Engineer: The binder covers a patch of strands and neighbouring loops on a DUF1830 domain-containing protein from Acaryochloris. It is a 94-residue minibinder, and the target sequence may be just one domain.

The target is: MIKTLESQPTQLTFCSYCNPSPRVQVVRITNIKNWYFERVVFPQQTLVFDAPRTAHLEIHSSEIATAIQVDCIPCRRLAVKTV

The starting design is: NNHSLSEKEVQQITGQVAQEHARDPMLRLIKAKTEKEFDKQFNIISKTLDRIEKELRAFFKKQGVSKKLIDKVAGTMFKLLRDMMEELKKKFKQ

Predicted complex (target, then binder):
């Protein structure tokens, strides 16, 4: 059935990311078609979210209003262990 | 302990409250394309930060956290956020 592109049952992984830095970060997912995810994570705070297992979480750190990408983490490595 | 929260706990609570209340407008400020939208979000965040800092300081005082620790932790977090907002403003406004 070709309708997987329109109603694809995406396997979602429940993820947790902790911002370990003393800086505000912007995190985003850009590698999944039609998946729009962008969040601010404050210093030392945890963000929980659902993402496709194949998603990559880009980490952008701000320093004096200049954001640079400092990491890119496969979301499967952020999966919260459910067992 | 029952006298006060640890420094780590004070840091965690401060960051969690700030994130909960300010993260969405902060993202909108960072992404603003027009001066009108920038000014709107800047005002929202400024008022939000003033209110939540006041409430957090009162909460920690009630919990027995020393003024020195409150100033260190809350002061650092809210100064960092306000400084970032001011740098964004300078860049946006020239």
């Amino acid at each position: 059935m070709i309708k997987t592109l329109e109603s694809q049952p995406t396997q979602l992984t429940f993820c947790s990311y902790c911002n370990p830095s003393p800086r505000v970060q912007v995190v985003r997912i850009t590698n999944i078609k039609n998946w729009y995810f962008e969040r601010v994570v404050f210093p030392q705070q945890t963000l929980v979210f659902d993402a496709p297992r194949t998603a990559h979480l880009e980490i952008h750190s701000s320093e004096i209003a200049t954001a640079i990408q400092v990491d890119c983490i496969p979301c499967r490595r952020l999966a919260v262990k459910t067992v | 302990n029952n006298h006060s929260l640890s420094e780590k706990e004070v840091q965690q609570i401060t960051g969690q409250v700030a994130q909960e209340h300010a993260r969405d407008p902060m993202l909108r400020l960072i992404k603003a394309k027009t001066e009108k939208e920038f000014d709107k979000q800047f005002n929202i965040i400024s008022k939000t930060l003033d209110r939540i800092e006041k409430e957090l300081r009162a909460f920690f005082k009630k919990q027995g956290v020393s003024k020195k620790l409150i100033d260190k932790v809350a002061g650092t977090m809210f100064k960092l956020l306000r400084d970032m907002m001011e740098e964004l403003k300078k860049k946006f406004k020239q």

Analyst: Binder helices 1 and 3 meet a surface where the target's Val24, Val40 and Phe42 lie alongside its polar Glu38 and Gln45. None of these binders has been made or tested, so structures and binding effects alike are predictions.

Engineer: Binder Ala18, in helix 1, rests against target Phe42. Can glutamine in place of Ala18 be regarded as beneficial?

Analyst: No, it is predicted to be detrimental. The variant has no reliable pose, so crowding by the longer side chain is only a possibility.

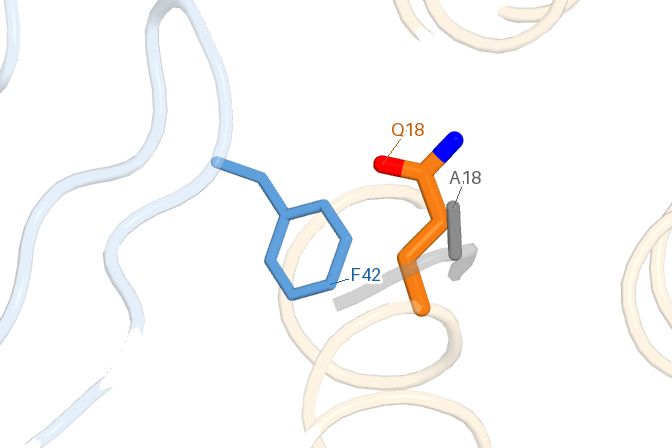
Glutamine in place of Ala18 beside target Phe42, with the old side chain gray, the new one orange and target residues blue. The close-ups each come from a single predicted structure, whose polar contacts are dashed; only those that persist from model to model count as bonds in the text.

Engineer: Take serine in place of Ala18 with arginine in place of Glu87, a helix 3 residue that grazes target Ile64 and Ala65. Does the pair reduce the binder's hold?

Analyst: Yes, the predicted hold is reduced. The new contacts are uncertain, and neither substitution can be blamed separately.

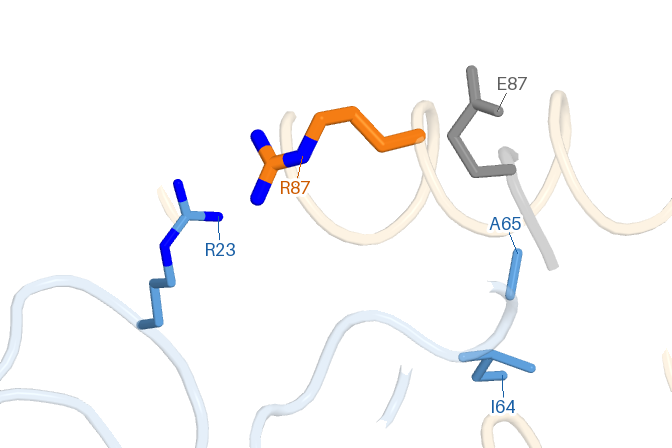
Arginine in place of Glu87, with target Arg23, Ile64 and Ala65.

Engineer: The binder's own Arg23, in helix 1, brushes target Val40, Phe42 and Leu47. With leucine in its place, plus arginine in place of Glu87, would the variant bind less well than the running best?

Analyst: Yes, far less well by prediction, with no dependable pose to explain why. Both paired rounds reverse the charge at binder position 87, but neither isolates that change.

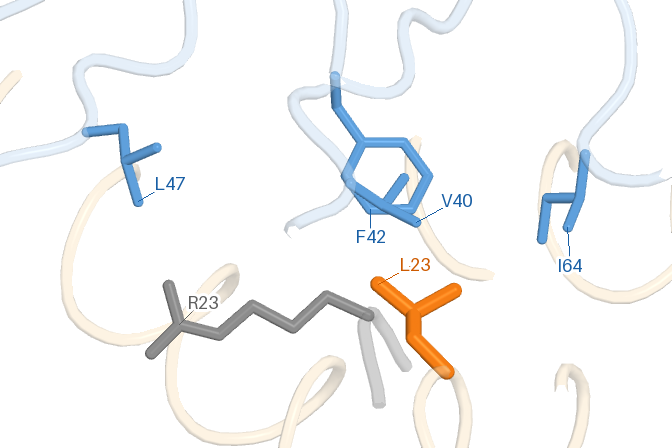
Leucine in place of binder Arg23, with target Val40, Phe42, Leu47 and Ile64.

Engineer: Binder Gly15 in helix 1 skims target Phe42 and Gln45, while binder Leu80 in helix 3 skims target Pro22, Arg23 and Val24. Do leucine in place of Gly15 and histidine in place of Leu80 weaken or strengthen binding?

Analyst: They greatly weaken predicted binding, and no clear pose emerges. Added bulk at 15 or added polarity at 80 could be responsible.

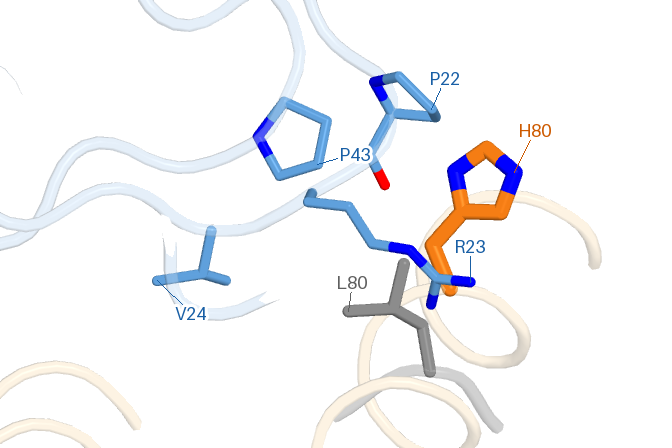
Histidine in place of Leu80, with target Pro22, Arg23, Val24 and Pro43.

Engineer: Binder Gln19, in helix 1, lies against target Phe42 and Gln45 and hydrogen-bonds to the Phe42 backbone. Is valine in place of Gln19 beneficial?

Analyst: No, it is computed to be very detrimental. Its placement is unresolved, but valine's side chain cannot make that hydrogen bond, and its branching suits helices poorly. Either may matter.

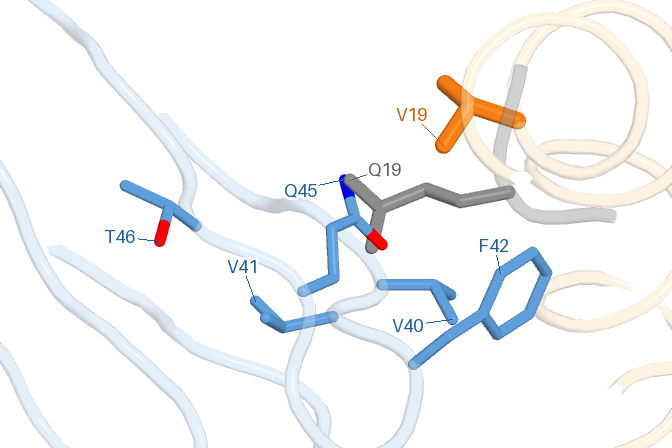
Valine in place of Gln19, with target Val40, Phe42 and Gln45.

Engineer: Does methionine in place of Gly15 alone, at that light contact with target Phe42 and Gln45, loosen the hold?

Analyst: Yes, the modelled hold is much looser, with no trustworthy pose. Together with the leucine variant, this suggests that the helix passes too close to the target here for a large side chain.

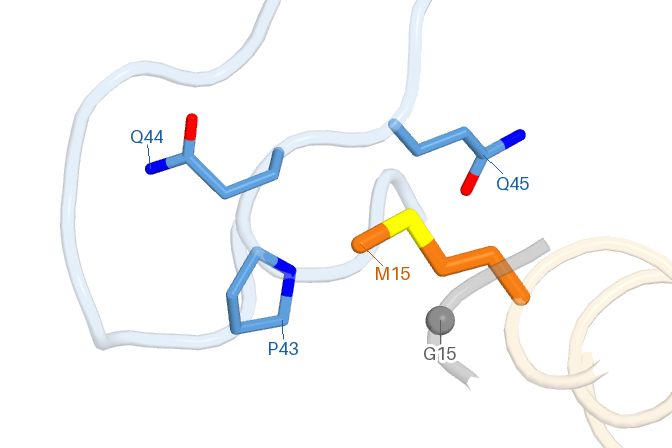
Methionine in place of Gly15, with target Pro43, Gln44 and Gln45.

Engineer: Binder Lys31, in helix 1, forms a salt bridge with target Glu38. Would a variant with asparagine in place of Lys31 and valine in place of Gln19 bind less well?

Analyst: Yes, it is expected to bind far less well, and its contacts are uncertain. Asparagine lacks the charge for a salt bridge, but the valine is very damaging alone, so the cost of losing lysine is unknown.

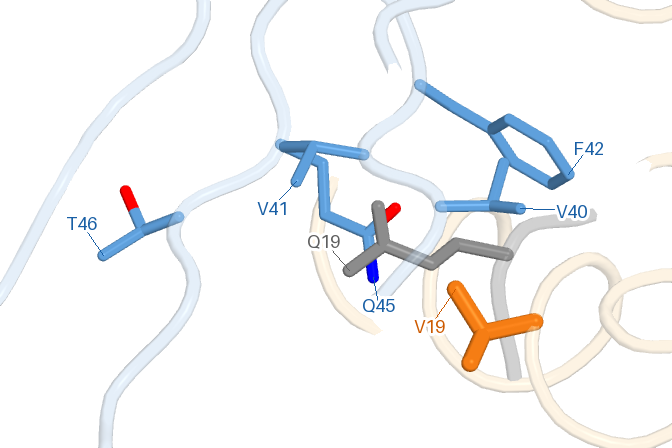
Valine in place of Gln19 in the paired variant, with target Val40, Phe42 and Gln45.

Engineer: Binder Met84, in helix 3, sits against target Val24. Does tyrosine in place of Met84 weaken or strengthen binding?

Analyst: It strengthens predicted binding, and this variant becomes the running best. Tyrosine keeps the contact with target Val24 and also reaches Ser62, so its broad ring probably covers this loop surface more fully.

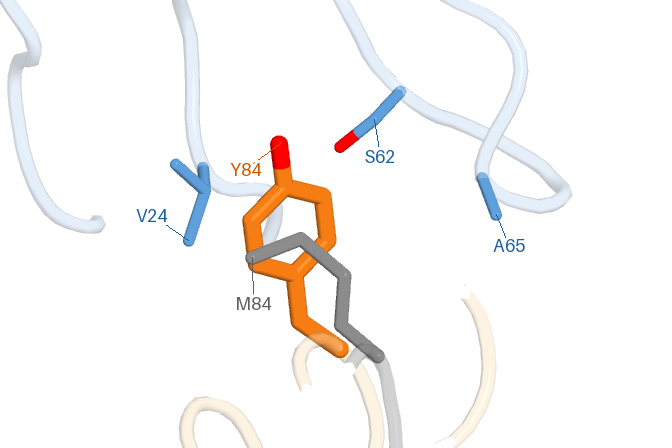
Tyrosine in place of Met84, with target Val24, Ser62 and Ala65.

Engineer: With Tyr84 carried forward, can glutamate in place of Ala18, against target Phe42, be considered helpful?

Analyst: No, it is predicted to be very harmful. There is no credible pose, though holding a negative charge against a nonpolar ring, partly away from water, would plausibly be costly.

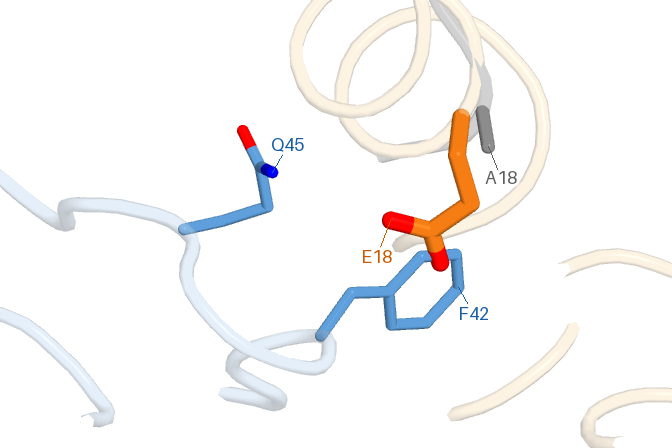
Glutamate in place of Ala18, laid onto the earlier design's pose, with target Phe42 and Gln45.

Engineer: Binder Ala22, a helical turn along, also touches target Phe42. Does phenylalanine in place of Ala22 reduce the hold?

Analyst: Yes, the computed hold is reduced. The new ring still meets target Phe42, but binder Gln19 leaves that residue and bonds to the target's Val40 backbone. Binder Met77 loses target Pro43, and binder Arg23 approaches the like-charged target Arg39. The extra bulk seems to shift the interface.

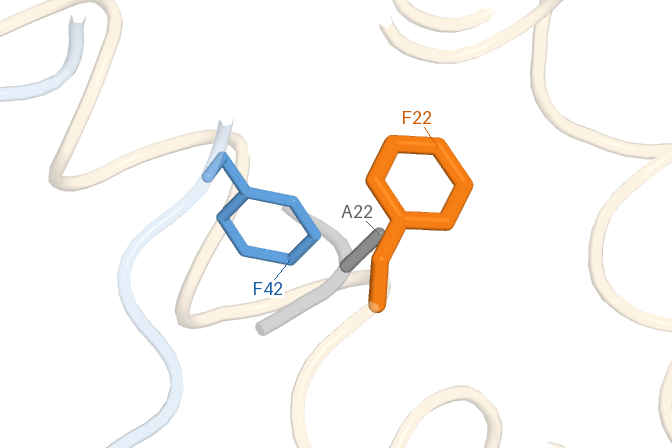
Phenylalanine in place of Ala22, with target Phe42.

Engineer: In the running best, binder Arg23 leans on target Phe42, and Leu88 in helix 3 just reaches target Ala65. Would methionine in place of Arg23 and glutamine in place of Leu88 make it bind less well?

Analyst: No, about as well in the prediction, so neither is kept. Methionine lies against target Arg39 and Val40, the glutamine has no lasting contact, and binder Leu80 loses target Pro22. Gains and losses may cancel.

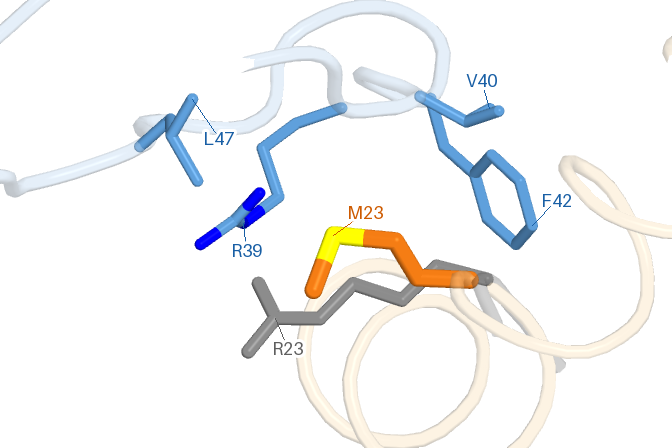
Methionine in place of binder Arg23, with target Arg39, Val40, Phe42 and Leu47.

Engineer: Binder Ala18 and Arg23 both contact target Phe42. Do glutamine in place of Ala18 and glycine in place of Arg23 weaken or strengthen binding?

Analyst: Together they strengthen modelled binding, and both are carried forward. Gln18 rests on target Phe42, while Gly23 hardly reaches the target. Binder Gln19 moves its hydrogen bond from the backbone of target Phe42 to that of Val40 and also bonds to target Gln45. Binder Gln11 bonds to the target's Gln44 backbone, although binder Met77 loses target Pro43.

Glutamine at 18 is unfavorable in the starting design, so context appears to matter. Removing the arginine may let the helix settle differently, but glycine is never tried alone, and Tyr84 is now present too.

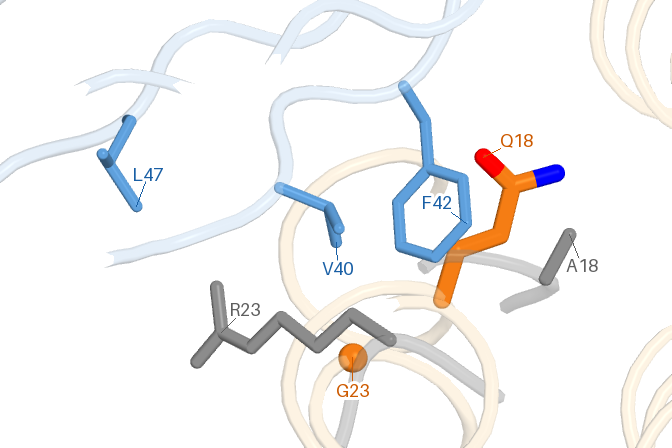
Glycine in place of binder Arg23 and glutamine in place of Ala18, with target Val40, Phe42 and Leu47.

Engineer: Binder Gln12, in helix 1, makes no consistent contact with the target. Can phenylalanine in place of Gln12 be regarded as beneficial?

Analyst: Yes, it is predicted to be beneficial, and it joins the running best. The ring lies on target Thr46 and Val48, probably extending the interface by burying nonpolar strand surface.

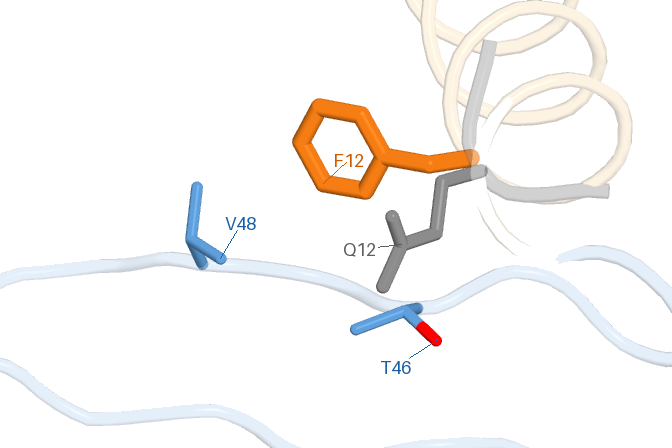
Phenylalanine in place of Gln12, with target Thr46 and Val48.

Engineer: Does leucine in place of Gln18, the binder residue now resting on target Phe42, reduce the hold?

Analyst: No, the predicted hold is about the same, and Gln18 stays. Leucine also meets target Phe42, which gains contact with binder Ala22 and loses it with binder Gln19. In this setting, either uncharged side chain seems adequate.

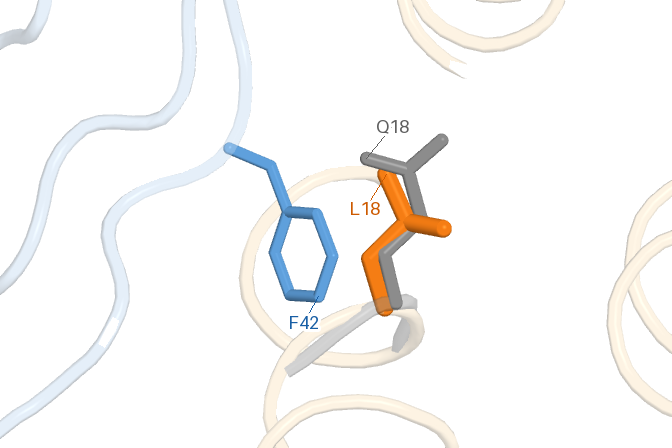
Leucine in place of Gln18, with target Phe42.

Engineer: Binder Leu27, in helix 1, nestles against target Val26, Glu38 and Val40. Would the variant with lysine in place of Leu27 bind less well than the running best?

Analyst: Yes, it is expected to bind less well. Lysine forms a salt bridge with target Glu38 and keeps Val40, but loses Val26. The charge pair apparently cannot repay the loss of leucine's nonpolar fit.

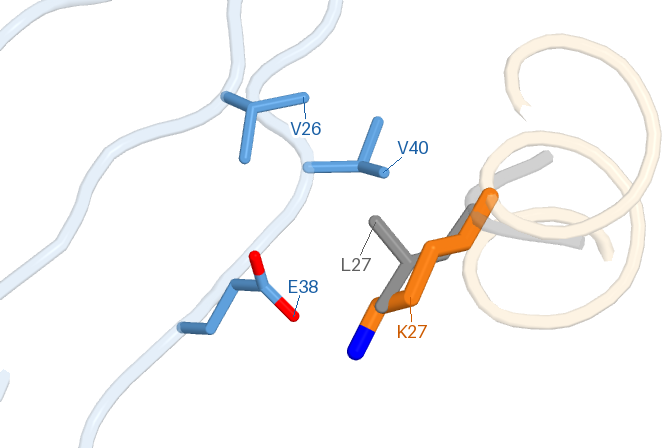
Lysine in place of Leu27, with target Val26, Glu38 and Val40.

Engineer: Next to it, binder Met26 touches target Val24, Val40 and Phe42. Does arginine in place of Met26 weaken or strengthen binding?

Analyst: It sharply weakens computed binding. The pose is uncertain, but a charged group is likely a poor match for that hydrophobic cluster.

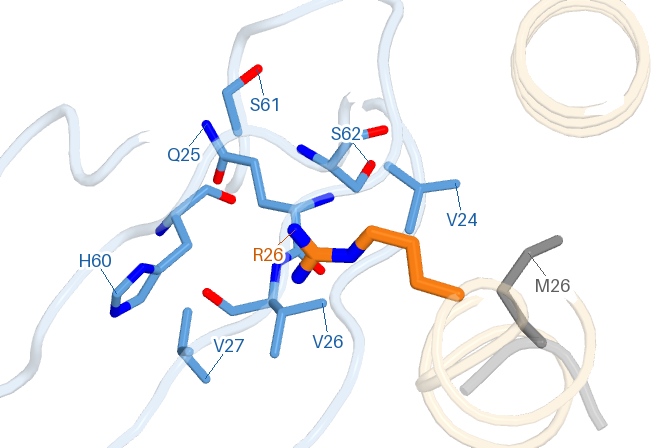
Arginine in place of Met26, laid onto the earlier design's pose, with target Val24, Val26, His60 and Ser62.

Engineer: Binder Pro25, in helix 1, has no regular target contact. Binder Tyr84 now lies against target Arg23 and Val24 and hydrogen-bonds to the backbone and side chain of target Ser62. Is leucine in place of Pro25, with methionine in place of Tyr84, beneficial?

Analyst: No, the pair is predicted to be detrimental. Leucine finds no stable partner, while methionine keeps target Arg23 and Val24 but lacks the Ser62 bonds. Losing tyrosine is the likelier cause, given its earlier gain alone, though leucine may contribute.

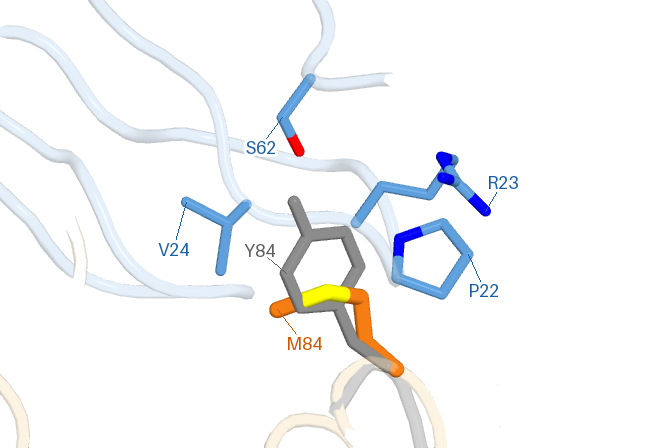
Methionine in place of Tyr84, with target Pro22, Arg23, Val24 and Ser62.

Engineer: Binder Ala74, in helix 3, has no sustained contact with the target. Does valine in place of Ala74 reduce the hold?

Analyst: No, the modelled hold is essentially unaffected, and Ala74 stays. Valine does not engage the target either, which probably explains it.

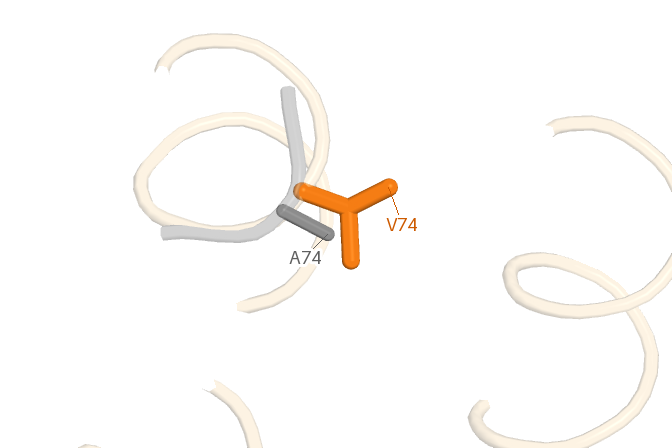
Valine in place of Ala74, with no target residue near enough to draw.

Engineer: Binder Gln11, in helix 1, hydrogen-bonds to the backbone of target Gln44. Would the variant with alanine in place of Gln11 bind less well?

Analyst: No, it is predicted to bind about as well, and the running best stands. Alanine makes no persistent contact, so that bond seems to add little, perhaps because water can replace it.

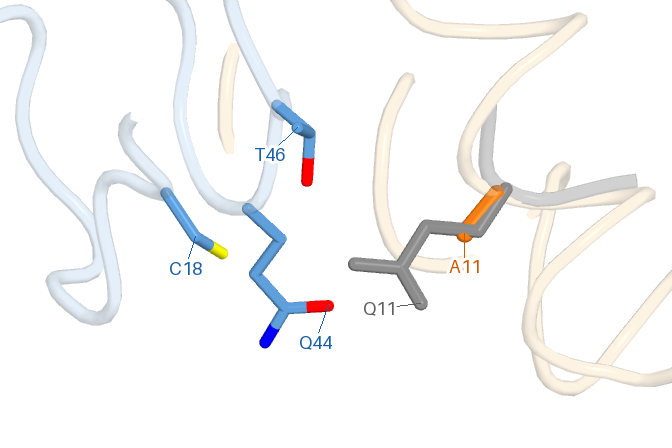
Alanine in place of Gln11, with target Cys18, Gln44 and Thr46.

Engineer: Which design comes out best overall?

Analyst: The one with phenylalanine in place of Gln12, glutamine in place of Ala18, glycine in place of Arg23 and tyrosine in place of Met84. Its predicted binding is far better than the starting design's, and its interface is modelled with confidence.

Its sequence is: NNHSLSEKEVQFITGQVQQEHAGDPMLRLIKAKTEKEFDKQFNIISKTLDRIEKELRAFFKKQGVSKKLIDKVAGTMFKLLRDYMEELKKKFKQ

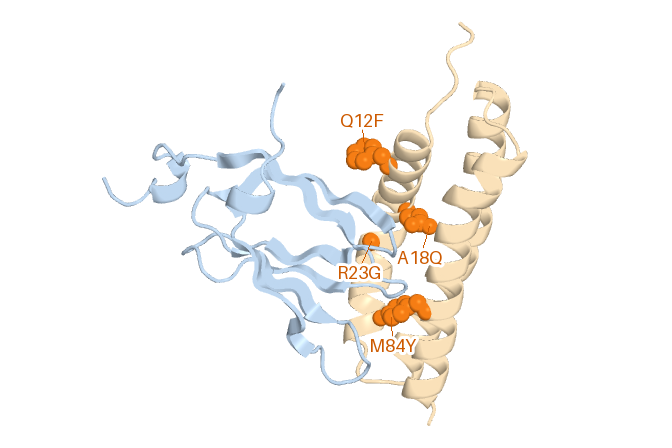
The whole final complex, with the target pale blue, the binder pale orange and side chains that differ from the start as orange spheres.

Engineer: What does this target want from a binder?

Analyst: The predictions favor nonpolar coverage supported by well-placed hydrogen bonds. On helix 1, that means phenylalanine at 12 over target Thr46 and Val48, and hydrophobic side chains at 26 and 27 over target Val24, Val26, Val40 and Phe42. Glutamine at binder position 19 reaches the target backbone, and on helix 3, tyrosine at 84 combines packing on target Val24 with bonds to target Ser62. Binder Gln18 is favored together with Gly23, and leucine serves about equally at 18 in that setting.

Binder Lys31, Glu87 and Lys91 pair with target Glu38, Arg23 and Glu63 respectively, though no round isolates their worth. The predictions argue against bulky side chains at binder positions 15 and 22, valine at 19, negative charge at 18, and positive charge at 26 or 27, even where it offers a salt bridge.